Interviewer: The target is the S23 ribosomal protein from the Parcubacteria group, or possibly one domain of it: MEQIKNFWELEAWKKANVLAIEIYILTKNFPLEEKYGMISQLRRAATSVAANIAEGFSRYHYKDKIKFYYNGRGSASEVQSFIIFCKDIGFVDAKRALEIVGKYNEELRLLNGLINSISKQIS

The starting design is a helical minibinder of 87 residues: MSAAERKKLAKELGKELAKVFRELYAVAAARRRARRRGRSTRRHDRRLRRLMRRFRRLARRHAEAKGDPQIEGNLLRQMARMLRAFD

This is the structural model for those sequences.
Amino acid sequence: MEQIKNFWELEAWKKANVLAIEIYILTKNFPLEEKYGMISQLRRAATSVAANIAEGFSRYHYKDKIKFYYNGRGSASEVQSFIIFCKDIGFVDAKRALEIVGKYNEELRLLNGLINSISKQIS
Amino acid sequence: MSAAERKKLAKELGKELAKVFRELYAVAAARRRARRRGRSTRRHDRRLRRLMRRFRRLARRHAEAKGDPQIEGNLLRQMARMLRAFD
Repeated sequence: MEQIKNFWELEAWKKANVLAIEIYILTKNFPLEEKYGMISQLRRAATSVAANIAEGFSRYHYKDKIKFYYNGRGSASEVQSFIIFCKDIGFVDAKRALEIVGKYNEELRLLNGLINSISKQIS
Repeated sequence: MSAAERKKLAKELGKELAKVFRELYAVAAARRRARRRGRSTRRHDRRLRRLMRRFRRLARRHAEAKGDPQIEGNLLRQMARMLRAFD
């Protein structure tokens, strides 16, 4: 099997990128008053997942890599928290919120796989 | 209050909750910056306390308008989680 050579080949990155697009589409329907509030916060957190995966992939040292993958994991959880908040205040319906949270659960699983793999290399 | 009136109230309260949440986030971030620079946080502390009281009142009213008492607790936990991220 060929070695992964580019960050965009990683399943964690591909899923993070698709999910960021979903967040952009979702937030188009938010109240305009949230342009620099919840819209901006959700979009920043969602794009940070993919950005941190790409940064971690590009780092040479495993201790540097794992720091970025942890940051990506934190950003994924941050999106979930904001989506739940948006559901509770009525910006996002419950069914759609559960779908998005569930998709981010899979992203967290992929990130944990990357972290665990790197952790074994550091020990 | 009619079902239509409750729905309209809940929508307006949701918008107010989002606004106060944004203000809480901004003040908490500013407070952390001041602390990291060795500056007084007294003004930020006062603003946070006022905003937290308003958020709690809005969360209660929103839960009542929605007819779901668990919404209040969920919203208060979300505020607390957000503020702890700035510790």

How does it sit on the target?

Designer: It has no reliable placement, so we can't say what any of its residues touch. All the structures and outcomes we discuss come from computer predictions of the interface, with nothing measured. Each variant is compared with the working design, the best so far, which begins as this sequence.

Interviewer: In the binder's first helix, what happens with alanine 18 to aspartate and phenylalanine 21 to tyrosine?

Designer: The modelled interaction gets weaker. Both substitutions add polarity, which can be costly to bury, but this variant has no dependable pose to check that against.

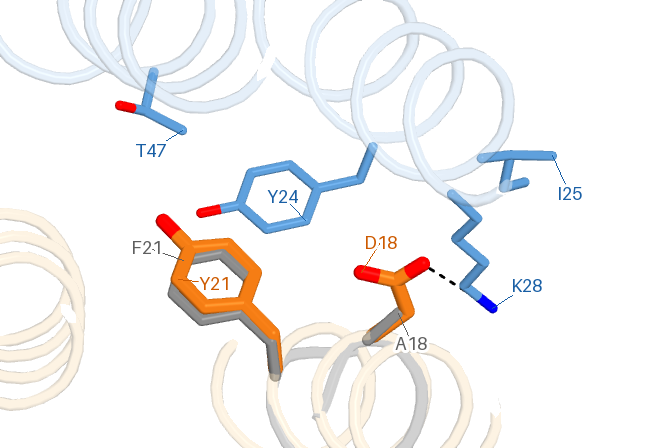
Alanine 18 to aspartate and phenylalanine 21 to tyrosine, the old binder overlaid on the new pose, with old side chains gray, new ones orange, and target Tyr24, Ile25, Lys28 and Thr47 blue. Dashes in these pictures mark polar contacts in a single prediction; the text follows the consensus of the predictions, so the two can differ.

Interviewer: And glutamate 23 to glutamine in the first helix, with glutamine 78 to alanine in the third?

Designer: The prediction hardly moves. Removing a negative charge and shortening a polar side chain leaves the placement unresolved.

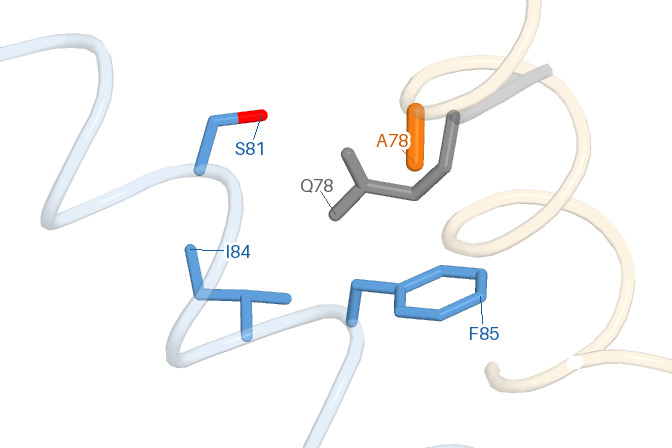
Glutamine 78 to alanine, with target Ser81, Ile84 and Phe85.

Interviewer: What about alanine 18 to phenylalanine with glutamine 78 to methionine?

Designer: That pair weakens the modelled interaction. It offers more hydrophobic surface, yet no definite pose emerges.

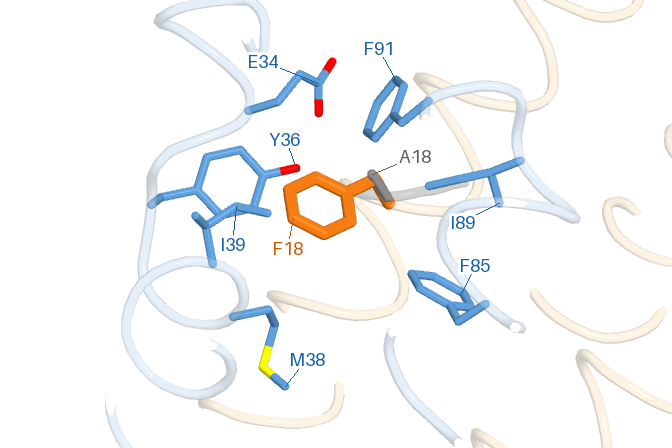
Alanine 18 to phenylalanine, with target residues including Met38, Phe85, Ile89 and Phe91.

Interviewer: Alanine 18 to asparagine, together with asparagine 74 to phenylalanine in the third helix?

Designer: The computed interaction is weaker. One helix gains an amide and the other trades one for a ring, but with the placement uncertain I can't blame either.

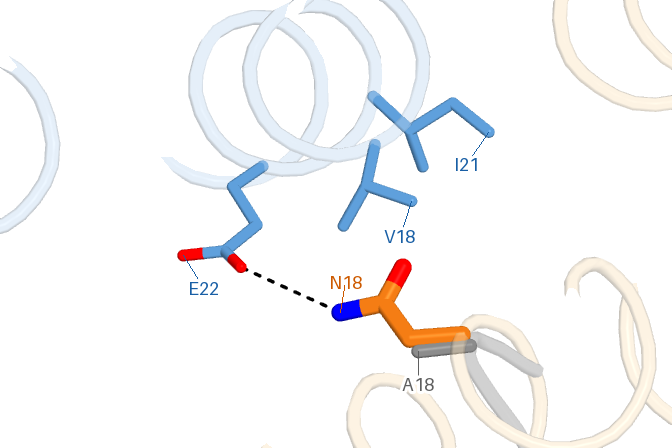
Alanine 18 to asparagine, the old binder overlaid on the new pose, with target Val18, Ile21 and Glu22.

Interviewer: How do lysine 19 to leucine and phenylalanine 21 to arginine fare?

Designer: They give a weaker modelled interaction. In effect, a positive charge moves along the first helix and an aromatic ring disappears. The ring may matter, though there are no trustworthy contacts to show it.

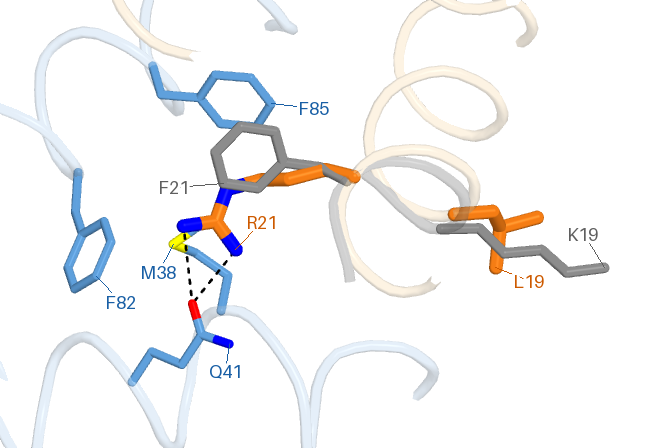
Lysine 19 to leucine and phenylalanine 21 to arginine, with target Met38, Gln41, Phe82 and Phe85.

Interviewer: What does tyrosine 25 to leucine do by itself?

Designer: It leaves the predicted interaction about level. This first-helix side chain becomes smaller and loses its hydroxyl, and the binder still has no settled position.

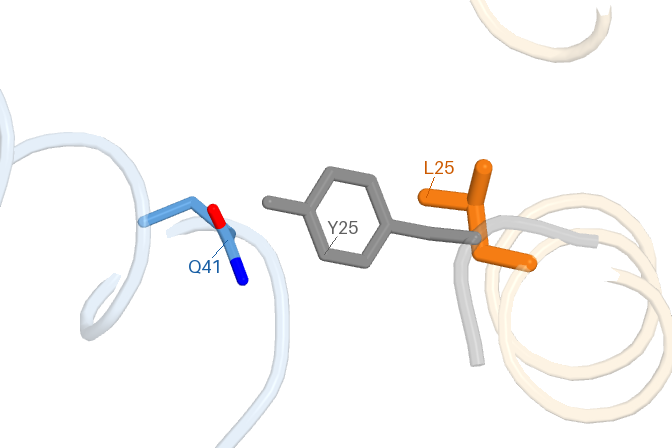
Tyrosine 25 to leucine, with target Gln41.

Interviewer: And next door, alanine 26 to methionine?

Designer: There is no real change in the prediction. The methionine makes no consistent contact with the target, which may be why its extra length adds nothing.

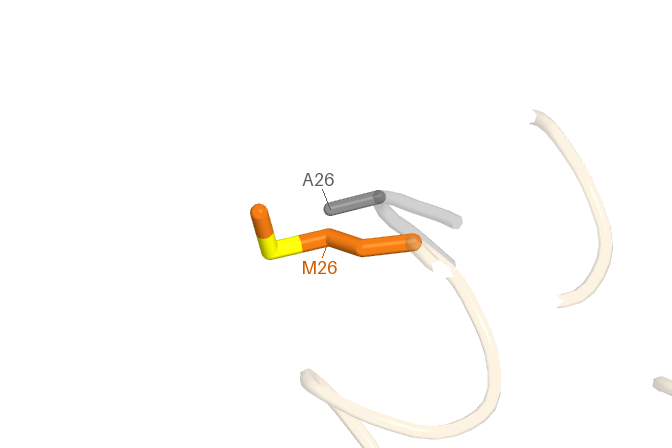
Alanine 26 to methionine, with no target residue near enough to draw.

Interviewer: Early in the first helix, what about lysine 8 to alanine?

Designer: The modelled interaction stays much the same. The pose is uncertain with or without that positive charge.

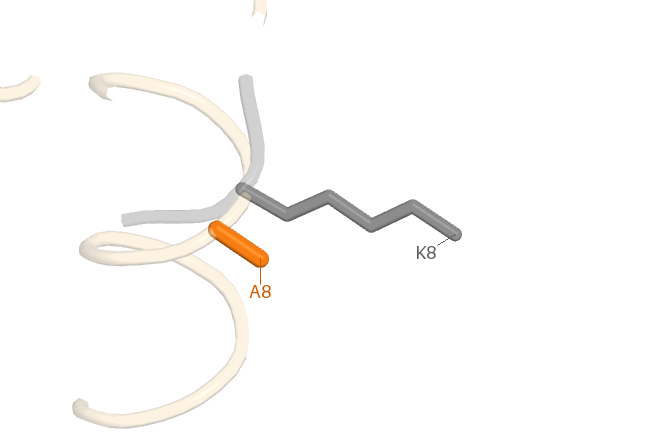
Lysine 8 to alanine, with no target residue within drawing range.

Interviewer: Leucine 17 to tryptophan, in the same helix?

Designer: Here the computed interaction weakens. A bulky double ring may fit less easily than leucine, but no clear pose supports that guess.

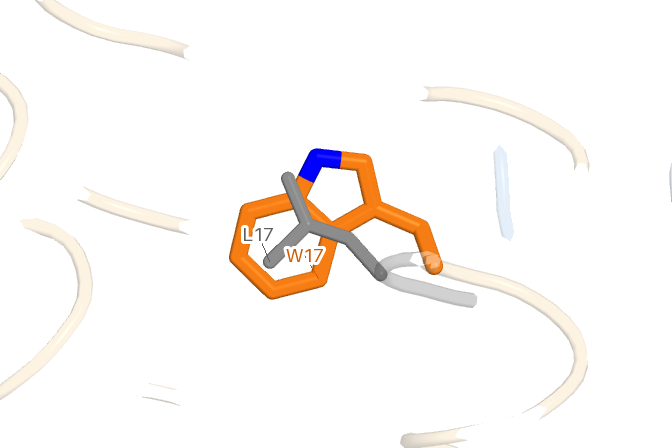
Leucine 17 to tryptophan, the old binder overlaid on the new pose, with no target residue close enough to show.

Interviewer: What comes of arginine 22 to lysine?

Designer: A weaker predicted interaction. The charge is preserved, so arginine's reach or its broader hydrogen-bonding group might count, although the placement is too doubtful to name a partner.

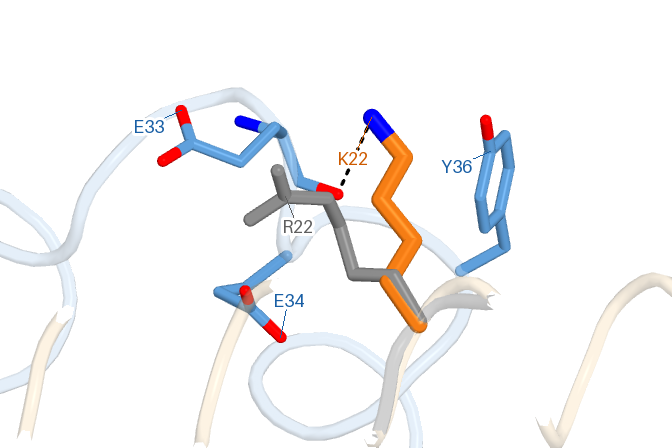
Arginine 22 to lysine, the old binder overlaid on the new pose, with target Glu33, Glu34 and Tyr36.

Interviewer: And glycine 14 to phenylalanine with alanine 18 to arginine?

Designer: The modelled interaction loses strength. Two small residues a helical turn apart become large, with no reliable contacts to explain the result. Every variant replacing Ala18 has fared worse, but always alongside another substitution.

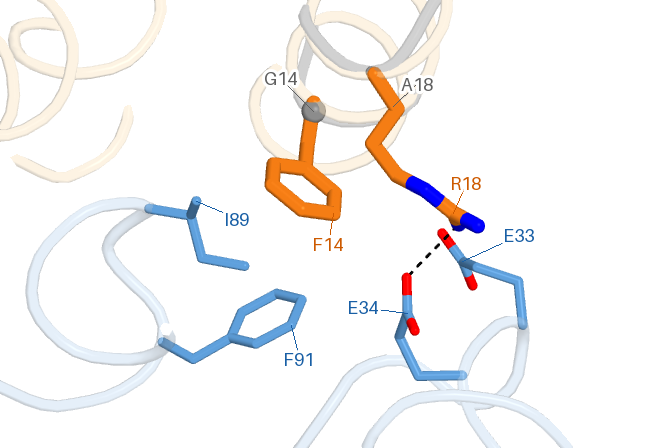
Glycine 14 to phenylalanine and alanine 18 to arginine, the old binder overlaid on the new pose, with target Glu33, Glu34, Ile89 and Phe91.

Interviewer: What about lysine 19 to tyrosine, with isoleucine 71 to alanine in the third helix?

Designer: This comes out weaker in the prediction. Trimming isoleucine could remove useful hydrophobic surface, but the pose is unresolved and the two effects can't be separated.

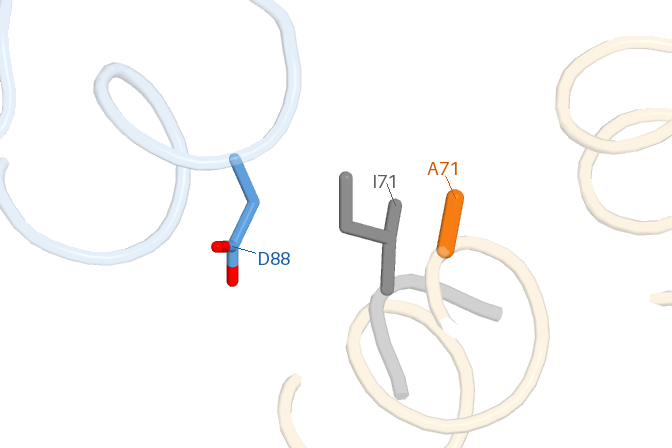
Isoleucine 71 to alanine, with target Asp88.

Interviewer: In the second helix, what about histidine 62 to leucine?

Designer: The histidine has no contacts we can assign, since the working design is still the starting one. With leucine, the modelled interaction gets far stronger. The binder now takes a defined position, with Leu62 resting against target Ile89. A nonpolar side chain probably suits that isoleucine better than a polar imidazole ring does. This becomes the working design.

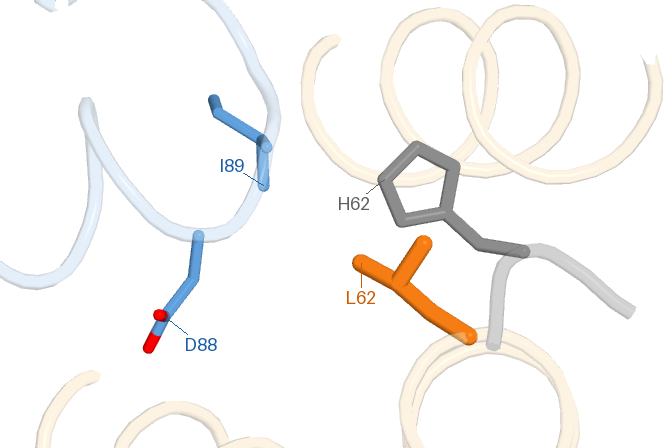
Histidine 62 to leucine, with target Asp88 and Ile89.

Interviewer: From there, how do glutamine 78 to alanine and arginine 81 to methionine fare in the third helix?

Designer: Beforehand, Gln78 hydrogen-bonds to target Ser81 and lies against Phe82 and Phe85, while Arg81 only grazes target Glu78 and Ser81. The pair greatly strengthens the modelled interaction, and both are carried forward.

Ala78 gives up the hydrogen bond but keeps contact with both rings. Met81 settles against target Ser77 and Glu78, and the binder's unchanged Met82 now reaches target Phe82. A smaller residue at 78 may let the helix seat more snugly. Neither substitution is isolated, though, and Ala78 was also part of a neutral pair before Leu62 was present.

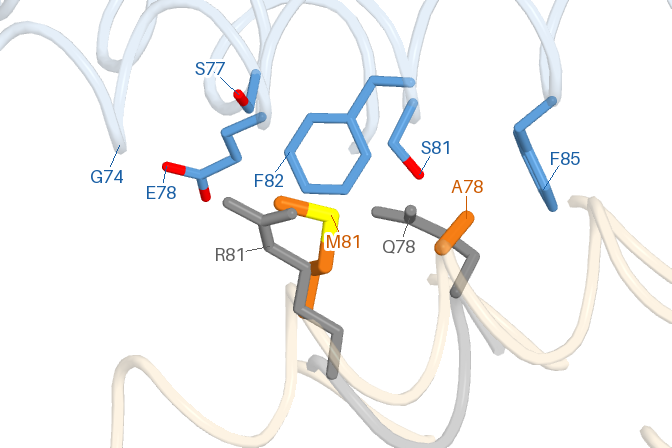
Glutamine 78 to alanine and arginine 81 to methionine, with target Gly74, Ser77, Glu78, Ser81, Phe82 and Phe85.

Interviewer: What happens with alanine 78 to tryptophan and methionine 82 to valine?

Designer: Ala78 touches target Phe82 and Phe85, and Met82 shares Phe82. Replacing them makes the computed interaction far weaker.

The tryptophan contacts target Met38, Ser81 and both phenylalanines, and hydrogen-bonds to the Ser81 backbone. Binder Tyr25 also gains a hydrogen bond to target Gln41, and binder Asp68 is no longer close to the like charge of target Asp88. But Val82 has no stable contact, binder Asn74 loses target Ile84, and binder Met81 loses target Ser77. The large ring may displace its helix, while valine may be too short to reach. Gains at one residue can come with losses all around it.

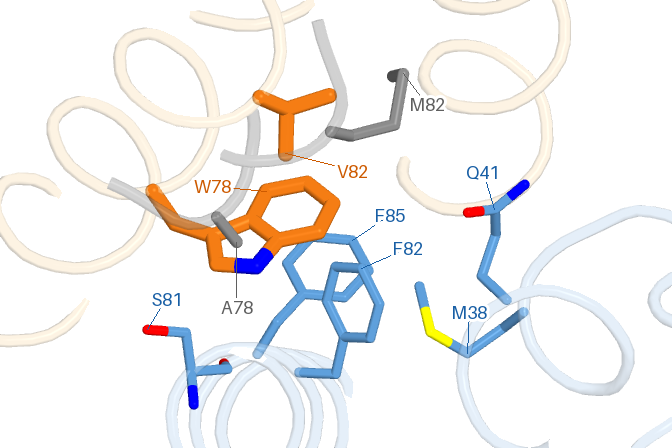
Alanine 78 to tryptophan and methionine 82 to valine, with target Met38, Gln41, Ser81, Phe82 and Phe85.

Interviewer: And tyrosine 25 to leucine, now with alanine 85 to arginine near the end of the third helix?

Designer: Tyr25 leans on target Gln41, while Ala85 has no persistent target contact. The modelled interaction gets stronger, so both substitutions join the working design.

Leu25 keeps target Gln41 and adds Gly37, perhaps fitting closer to that loop than a rigid ring can. Arg85 lies against target Arg44. That brings two positive charges together, but contact between the long side chains may offset the repulsion. Leu25 alone was neutral in the starting design, a setting too different to tell us which substitution helps here.

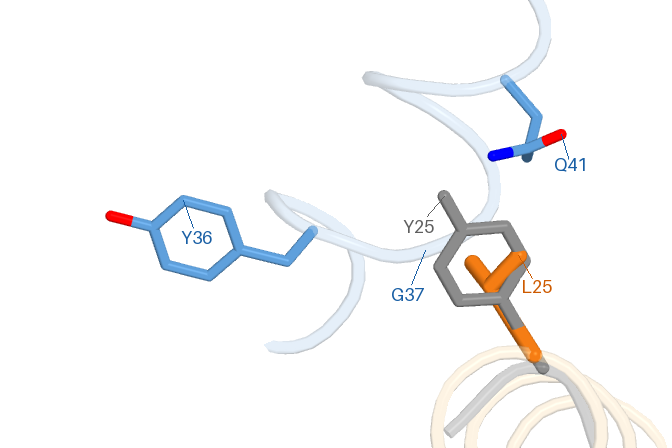
Tyrosine 25 to leucine, with target Tyr36, Gly37 and Gln41.

Interviewer: What about arginine 77 to tyrosine with alanine 78 to leucine?

Designer: Arg77 just brushes target Ser81, and Ala78 sits against target Phe82 and Phe85. The predicted interaction weakens sharply.

Tyr77 makes the same glancing contact. Leu78 keeps both rings and adds target Ser81, yet binder Met81 loses target Ser77, just as in the tryptophan variant. That shared loss suggests bulk at 78 disturbs how the helix sits, although both variants carry a second substitution.

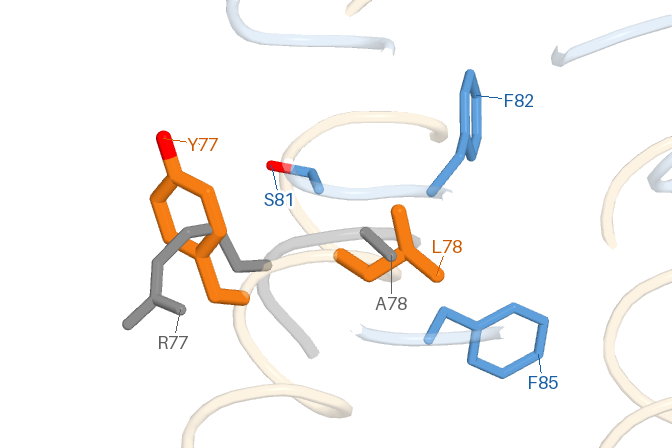
Arginine 77 to tyrosine and alanine 78 to leucine, with target Ser81, Phe82 and Phe85.

Interviewer: How about leucine 25 to phenylalanine and leucine 62 to phenylalanine?

Designer: Leu25 meets target Gly37 and Gln41, and Leu62 meets target Ile89. With the two rings, the modelled interaction is weaker.

Phe25 retains only Gln41, as tyrosine did. Phe62 touches target Asp88 as well as Ile89, and binder Phe21 gains target Phe82, but binder Lys66 loses its hydrogen bond to the Asp88 backbone. Losing that bond and the Gly37 contact plausibly outweighs the added packing.

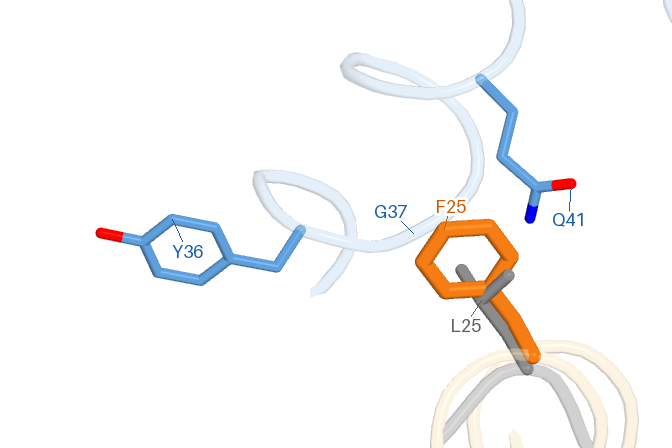
Leucine 25 to phenylalanine, with target Tyr36, Gly37 and Gln41.

Interviewer: And lysine 66 to arginine, in the second helix?

Designer: Lys66 donates that hydrogen bond to the backbone of target Asp88. The computed interaction is essentially unchanged. Arginine makes the same bond, so either donor seems to serve, and the working design keeps lysine.

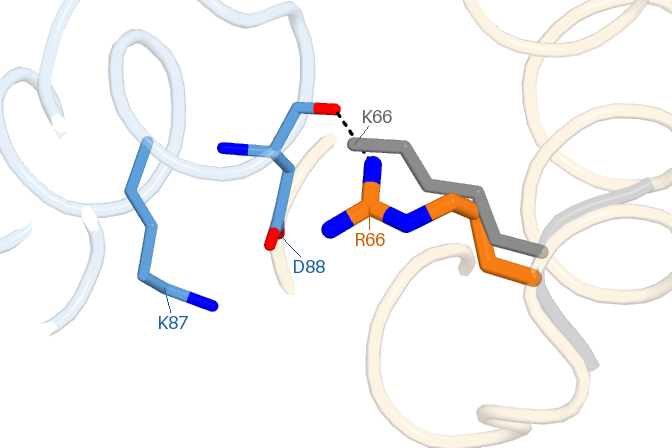
Lysine 66 to arginine, with target Lys87 and Asp88.

Interviewer: Which design comes out best overall?

Designer: The one combining histidine 62 to leucine, glutamine 78 to alanine, arginine 81 to methionine, tyrosine 25 to leucine and alanine 85 to arginine. Its interface is confidently predicted, and its modelled interaction is far stronger than at the start.

Its sequence is: MSAAERKKLAKELGKELAKVFRELLAVAAARRRARRRGRSTRRHDRRLRRLMRRFRRLARRLAEAKGDPQIEGNLLRAMAMMLRRFD

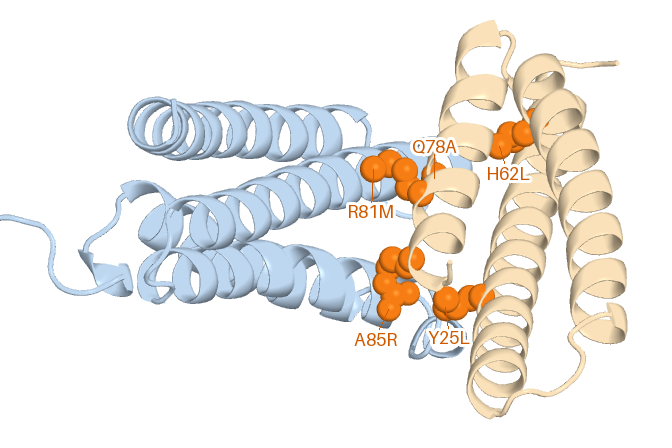
The whole final complex, with the target pale blue, the binder pale orange and side chains that differ from the start as orange spheres.

Interviewer: So what does this target want from a binder?

Designer: The predictions favor nonpolar side chains covering its hydrophobic patch. Binder Phe21, Phe55, Leu75 and Ala78 gather around target Phe85, with Phe21 also reaching Met38. Binder Leu17 and Leu62 cover target Ile89, Ala18 meets target Phe91, and Ala78 and Met82 share target Phe82. Leucine at 62 has the clearest support, as the only gain from a single substitution.

Around that patch, they favor polar partners for the target's acidic residues. Binder Arg22 forms a salt bridge with target Glu34, and lysine did worse at that position in the starting design. Target Asp88 takes a hydrogen bond from binder Asn74, packing from Ile71, and a backbone hydrogen bond from lysine or arginine at 66. With support only from paired substitutions, they also favor binder Leu25 by target Gly37 and Gln41, Met81 along target Ser77 and Glu78, and Arg85 against target Arg44.

What they tend to disfavor is extra bulk within the interface. Variants with larger residues at binder position 18, leucine or tryptophan at 78, or phenylalanine at both 25 and 62 all have weaker modelled interactions. Those are paired changes too, but they suggest keeping 18 and 78 small and judging each side chain by whether its neighbors keep their contacts.